# A minibinder for a CopG family ribbon-helix-helix protein

Target, a CopG family protein from the PVC group of bacteria (possibly a single domain): MIRGKGMKKEKQNYKRFSVTMPAELYEELEEMAEDRGMDNRSMMISDLVKREVLKHRQLDRSRVMAGTLTISYDAAVDDCANRLIALRRNYLDEVISTFQVMLEDGKNLEIWLVQGQVEVLHTLLSRALKCSKSMMGQITFADAILPPLRTNR

Starting binder, 91 residues: GAEDLDIEKDLPEELKGLSPQDIEHIKEQTAMQINAAEQSPEINLSKQDMKAIGRASIQLVKKLKANPKEDAVVPLTVDGKKFVMILFAKN

The predicted pose of the binder on its target:
């Protein structure tokens, strides 16, 4: 590998490098690229590498990452709204925004935009799951960090 | 998905007066919310729905900057459903 870190420094800074691989693997890669639309092979490879980079980043539990915490619960079965409000207040540094909707099957869906240390975000998810027996949820990490909003005080 | 919306090209007038840093925050917030919402099979986002989410994200930032100690709240309709987006104030 002859290259720097590529994507983390600038949003439009692209780097080039060359790779070699066994011929059989290359043929399989070409077939996969064709199935997905040949005109963007570089993007396909970049997406595959990005998935592995995100997995690697999450191993550092003190690393700050952004993500979405997606939870759903049946409010008629367990009215946990006040518990979720209280939980968010305990994590004001991490919970940036929410996106909330009532779905057709009577479930409430909440998407919490979060940013913080990976360990803290996993703890937040674990606590959210305990707010209701009907709770289902997951966290998905992003490859970018949210820049802070500047506010005049 | 979120790549179908380019905030700066699709909503240029709404971004007037915002710093480049605020615009980057809005772009990332909007992308993350769209991608997460599409994980639910009951939510099917049109291009107009994605623009509505982007517009709401812009409104949230503007509201928070105008009243930094108050949570910003924007109701919206997406895919025929009533949504609420909230951007929390920090102390």
């Amino acid at each position: 590998m002859i290259r720097g870190k590529g994507m983390k420094k600038e949003k439009q800074n692209y780097k080039r490098f060359s790779v070699t691989m066994p011929a059989e693997l290359y043929e399989e890669l070409e077939e996969m690229a064709e199935d997905r639309g040949m005109d963007n092979r570089s993007m396909m490879i970049s997406d595959l590498v990005k998935r592995e980079v995100l997995k690697h980043r999450q191993l550092d539990r003190s690393r700050v990452m952004a993500g979405t915490l997606t939870i759903s619960y049946d409010a008629a079965v367990d009215d946990c709204a006040n518990r979720l409000i209280a939980l968010r207040r305990n994590y004001l540094d991490e919970v940036i925004s929410t996106f909330q909707v009532m779905l057709e099957d009577g479930k409430n869906l909440e998407i919490w935009l979060v940013q913080g240390q990976v360990e803290v975000l996993h703890t937040l998810l674990s606590r959210a799951l305990k707010c209701s027996k009907s709770m289902m949820g997951q966290i998905t990490f992003a490859d970018a960090i949210l820049p802070p909003l500047r506010t005049n005080r | 998905g979120a790549e179908d919306l380019d905030i700066e090209k699709d909503l240029p007038e709404e971004l007037k007066g915002l710093s480049p840093q605020d615009i980057e925050h809005i772009k990332e917030q909007t992308a993350m919310q769209i991608n997460a919402a599409e994980q639910s099979p009951e939510i099917n986002l049109s291009k107009q729905d994605m623009k509505a989410i982007g517009r709401a994200s812009i409104q949230l930032v503007k509201k928070l900057k105008a009243n930094p100690k108050e949570d910003a709240v924007v109701p919206l309709t997406v895919d025929g459903k009533k949504f609420v987006m909230i951007l929390f104030a920090k102390n």

The site centred on the target's β-sheet, including the strand from I96 to L103 and nearby T68, I111 and L113. It extended to a helix at L92 and a C-terminal loop running from A142 to T151. Binder strand 2 paired with the target strand, helix 1 lay across the sheet and loop, and helix 2 touched target F99 and L149.

Nothing was tested at the bench, so all structures and binding effects here are computed predictions. Each mutant was built from and compared with the reference, meaning the best design up to that point.

## The binder helices and the target's C-terminal loop

With H25F, the binder's predicted grip on the target tightened. In helix 1, H25 had rested against target L146, P147 and L149 and made a hydrogen bond to the P147 backbone. Phenylalanine gave up that bond, kept all three neighbours and also reached target I96, while binder E24 came to lie against P147. This patch was nonpolar, so a fully hydrophobic ring probably suited it better than a polar one. The mutant became the reference.

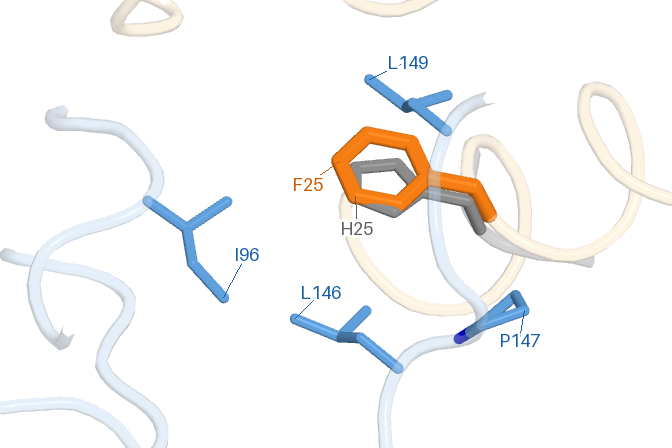
H25F beside target I96, L146, P147 and L149, with the old side chain in gray, the new one in orange and target residues in blue. Here and below, any dashes link polar atoms that lie close in one sampled model; the text counts only contacts that most of the models share.

For V61L together with L76H, the computed change in binding was a large decrease. V61, in helix 2, had leaned on target L149, and L76, in strand 1, had only grazed target F99. The mutant could not be placed reliably on the target, so there were no new contacts to read. Extra bulk at 61 or a polar ring at 76 might have disturbed the binder's own packing, but the two could not be separated. Neither swap was kept.

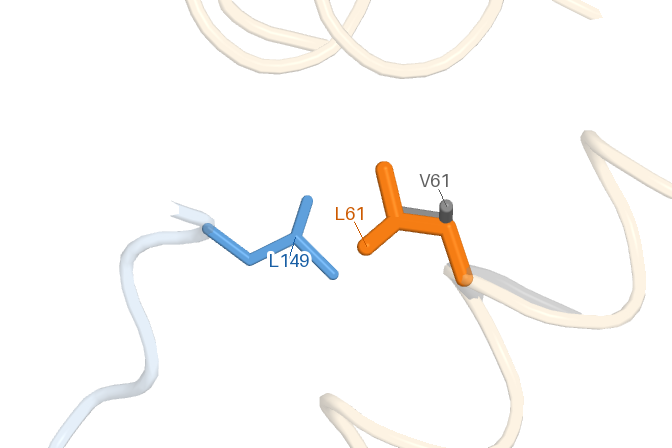
V61L near target L149, with the mutant overlaid on the reference's pose.

D22Q was a probable wash in predicted binding. D22, in helix 1, had brushed target L149 and R150, and glutamine brushed only L149. Binder A37 also lost contact with target F99, and binder V61 with L149. The aspartate's charge seemed to matter little despite the nearby arginine, and the reference stayed as it was.

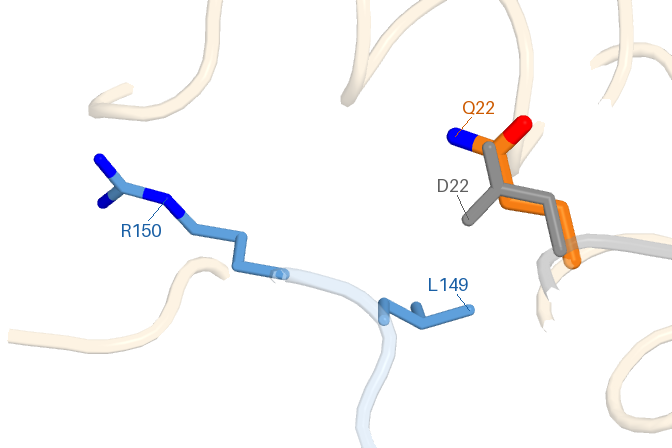
D22Q with target L149 and R150.

The P68Q mutant was predicted to be a weaker binder than the reference. P68 sat in a binder loop against target T151, and glutamine touched both T151 and N152. The added contact did not explain the decline. Proline restricts the backbone, so one possibility was that the loop had lost useful stiffness. The proline was retained.

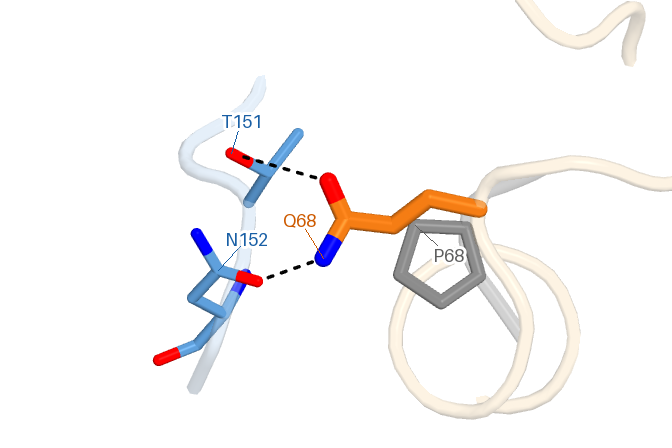
P68Q next to target T151 and N152.

## Strand 2 and the flank of helix 1

L87V yielded a binder expected to hold the target far less firmly than the reference did. L87, in strand 2, had nestled against target I96 and L149. In the mutant the binding pose shifted, and valine met target R16 and S18 instead. Binder Q33 lost its hydrogen bond to target S97, and binder A37 and V61 lost their contacts with F99 and L149. The shorter side chain may have been unable to bridge the target's strand and loop, and the swap was dropped.

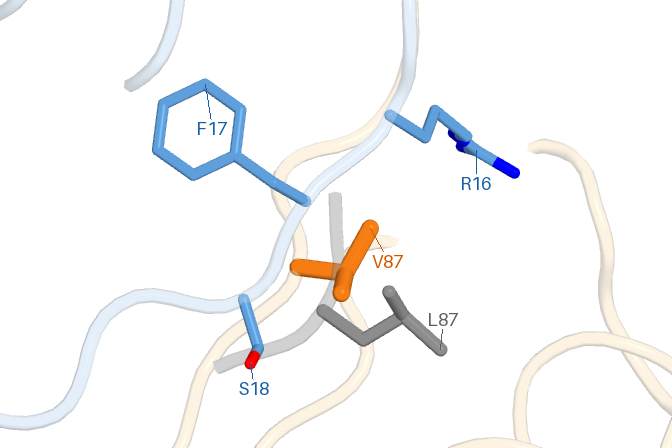
L87V near target R16, F17 and S18, with the earlier binder overlaid on the mutant's pose.

The E24Y mutant bound about as well as the reference in the model. Glutamate at this helix 1 position had lain against target P147, and tyrosine did the same, while binder Q21 lost its packing against target P148. Aromatic rings often stack well on proline, but this one found no additional partner and brought no evident benefit. E24 stayed.

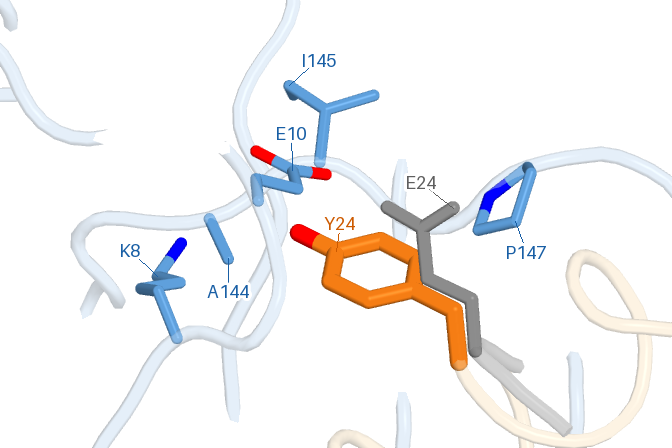
E24Y with target K8, E10, A144, I145 and P147.

With I86L, the predicted hold on the target loosened sharply. I86, in strand 2, had formed a backbone-to-backbone hydrogen bond with target T98, and the mutant had no dependable bound arrangement. Leucine can make the same backbone bond, so the contacts alone did not account for this. Isoleucine branches at its β-carbon and favors extended strands, which may have helped keep the pairing in shape. It was left in place.

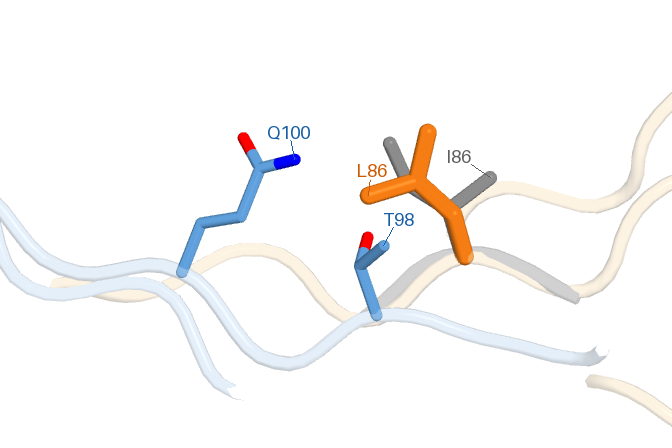
I86L by target T98 and Q100, with the mutant overlaid on the reference's pose.

For E28L, the modelled change in binding was an increase. E28, in helix 1, had pressed a charged side chain against target L146. Leucine kept that contact and added target A144, although binder A37 slipped away from target F99. As at position 25, the likely benefit was a hydrophobic side chain facing a hydrophobic stretch of the loop. This mutant, carrying H25F and E28L, became the reference.

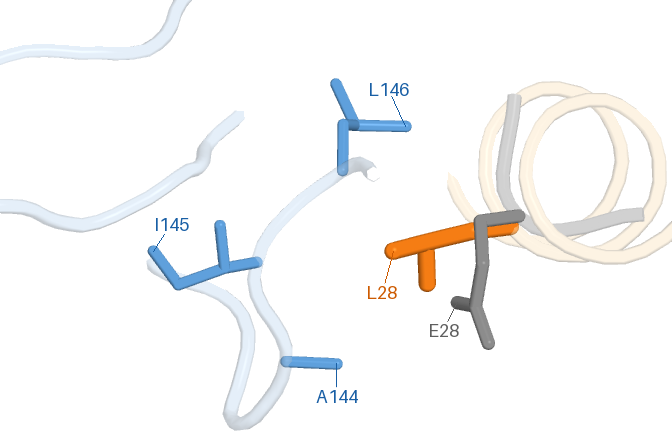
E28L alongside target A144, I145 and L146.

## The face of the target's sheet and its edge strand

Q29S probably made no difference to binding, according to the prediction. Q29, in helix 1, had hydrogen-bonded to target S97 and rested on L113, whereas serine only skimmed L113 and L146. Meanwhile, new hydrogen bonds appeared from the backbones of binder K82 and I86 to target M102 and S97, respectively. Either these made up for the loss or the glutamine had contributed little. The swap was not adopted.

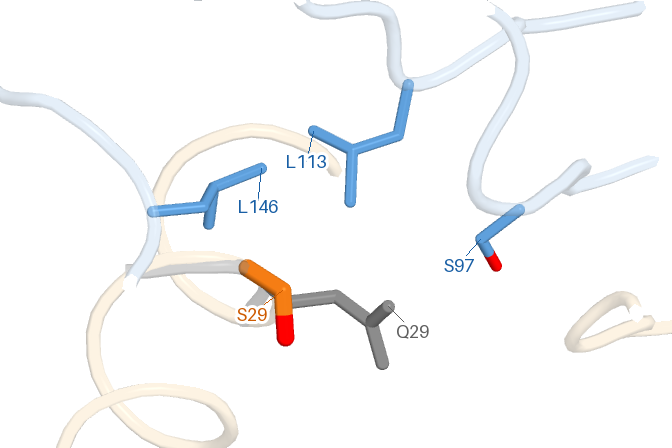
Q29S among target S97, L113 and L146.

The A36R mutant was computed to be a far weaker binder than the reference. A36 had fitted its methyl group from helix 1 against target T68 and I111. With arginine there, no credible complex emerged. The helix probably lay too close to the sheet to admit a long side chain, especially one whose charge would have to be buried. The alanine was kept.

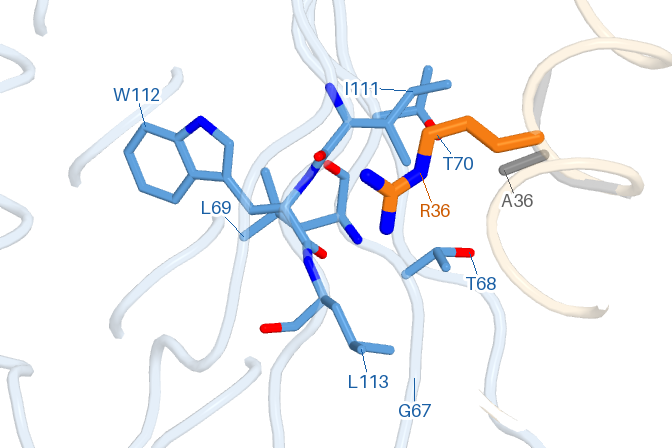
A36R by target T68, T70, I111 and L113, with the mutant overlaid on the reference's pose.

A37F combined with V84E gave a binder predicted to grip less firmly than the reference. In helix 1, A37 had made only glancing contact with target F99 and I111, and phenylalanine packed against both. In strand 2, glutamate preserved the backbone hydrogen bond from position 84 to target Q100. Binder L28 gained target I145, but binder Q29 and Q33 both lost their hydrogen bonds to target S97, and binder K81 left target V101. The ring may have nudged the helix, or glutamate may have suited the strand poorly. Neither was tested alone, and both were discarded.

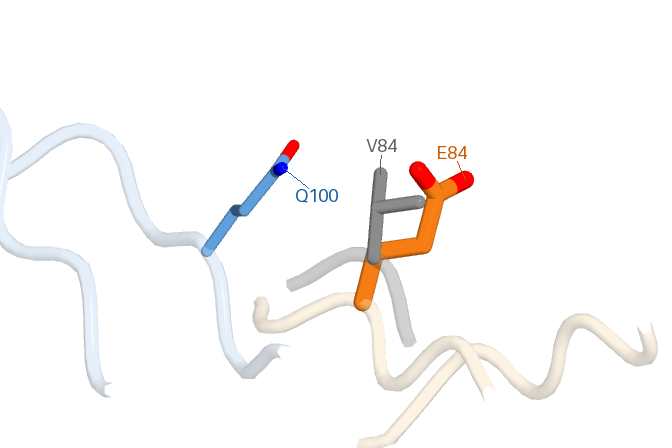
V84E opposite target Q100.

The mutant carrying Q33F and F88P bound the target better in the model. Q33, in helix 1, had hydrogen-bonded to target S97 and touched F99. Phenylalanine traded that bond for broad packing across target S97, T98, F99, I111 and L113. Binder F88, in the loop after strand 2, had contacted target R88 and the stretch from V95 to T98, with a backbone hydrogen bond to I96. Proline, which lacks a backbone NH, touched only target L92.

The surroundings adjusted too. Binder L64 gained target L149, and binder K65 moved its hydrogen bond from the backbone of R150 to that of L149. Binder L87 exchanged target I96 for S97, and binder P68 left T151. Fuller coverage of the hydrophobic sheet was a plausible reason for the gain, but neither swap could be credited alone. Both went into the new reference.

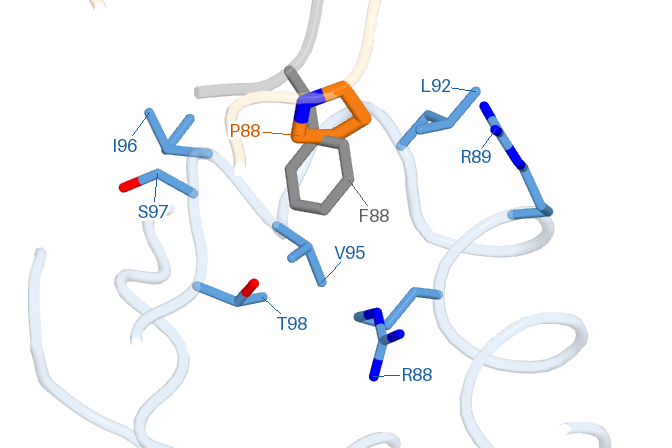
F88P with target R88, L92 and V95 to T98.

## The rim of the interface

With K90Q, the predicted grip neither tightened nor loosened. K90, near the binder's C-terminus, had hydrogen-bonded to the backbone of target L92, while glutamine lay against target R150 instead. This tail position appeared able to change partners at little cost. The lysine remained.

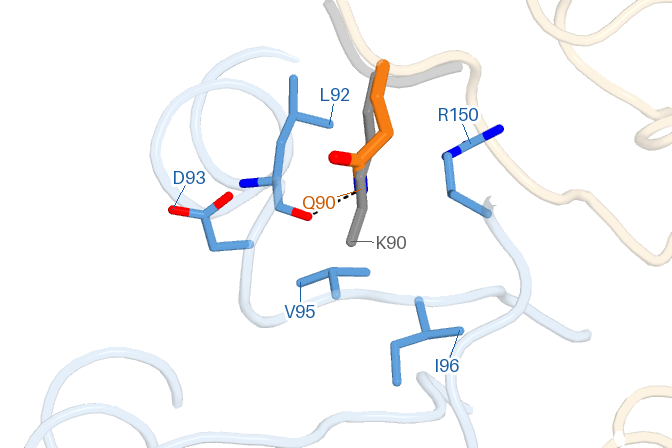
K90Q near target L92, D93, V95, I96 and R150.

For E42L, the computed change in binding was essentially nil. E42, in a binder loop, had been just within reach of target L103, and leucine settled against it. The chemistry matched, but a peripheral contact on a loop may have buried too little surface to matter. The reference was unchanged.

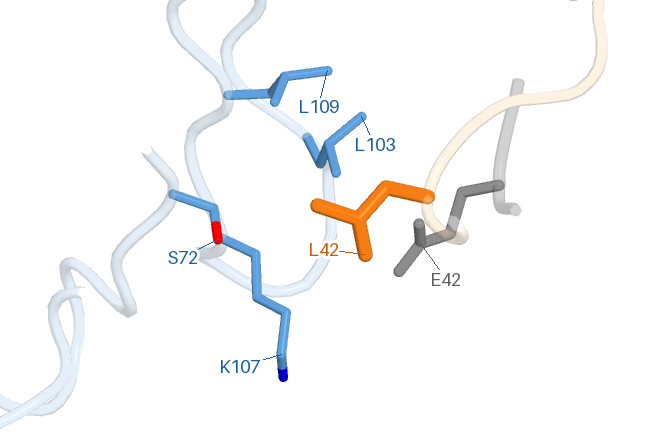
E42L with target S72, L103, K107 and L109.

V84L was predicted to be roughly neutral for binding. Like valine, and the glutamate tried earlier, leucine kept the strand 2 backbone hydrogen bond to target Q100. Position 84 thus seemed to serve the interface mainly through its backbone, and it tolerated a loss of β-branching that position 86 had not. The swap was not carried forward.

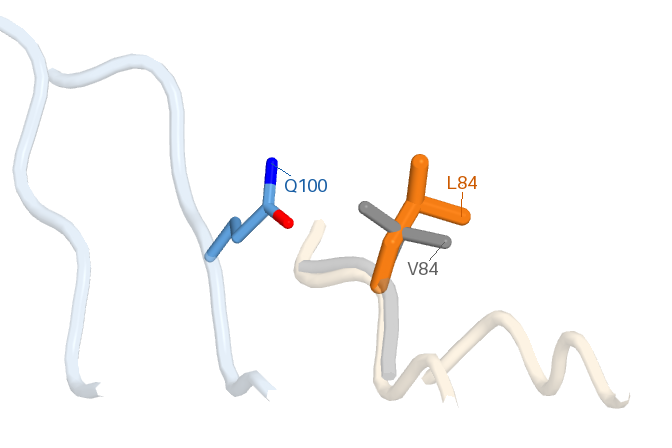
V84L opposite target Q100.

## The whole interface

The best design carried H25F, E28L, Q33F and F88P. Its interface was modelled with confidence, and it was predicted to bind far better than the starting design.

Final binder: GAEDLDIEKDLPEELKGLSPQDIEFIKLQTAMFINAAEQSPEINLSKQDMKAIGRASIQLVKKLKANPKEDAVVPLTVDGKKFVMILPAKN

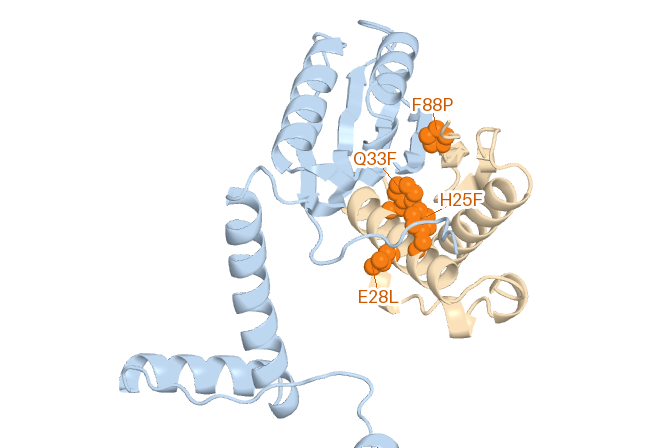
The final complex, with the target in pale blue, the binder in pale orange and the side chains that differ from the start as orange spheres.

The predictions favored a hydrophobic face on binder helix 1. That meant an aromatic ring at 25 against target I96, L146, P147 and L149, and leucine at 28 against A144 and L146. Over the sheet, M32 and a small residue at 36 covered target T68 and its neighbours, while phenylalanine at 33 was favored in combination with proline at 88.

They also favored an intact strand pairing, with binder 84 and 86 bonded to target Q100 and T98, isoleucine at 86 and leucine at 87. Binder I53, L76, F83 and M85 surrounded target F99, and binder V61 and L64 flanked L149. The swaps tried at 22, 24, 29, 42 and 90 made little predicted difference, as did leucine at 84. The changes to avoid were arginine at 36, glutamine at 68, the seemingly conservative I86L and L87V, and the pairs V61L with L76H and A37F with V84E.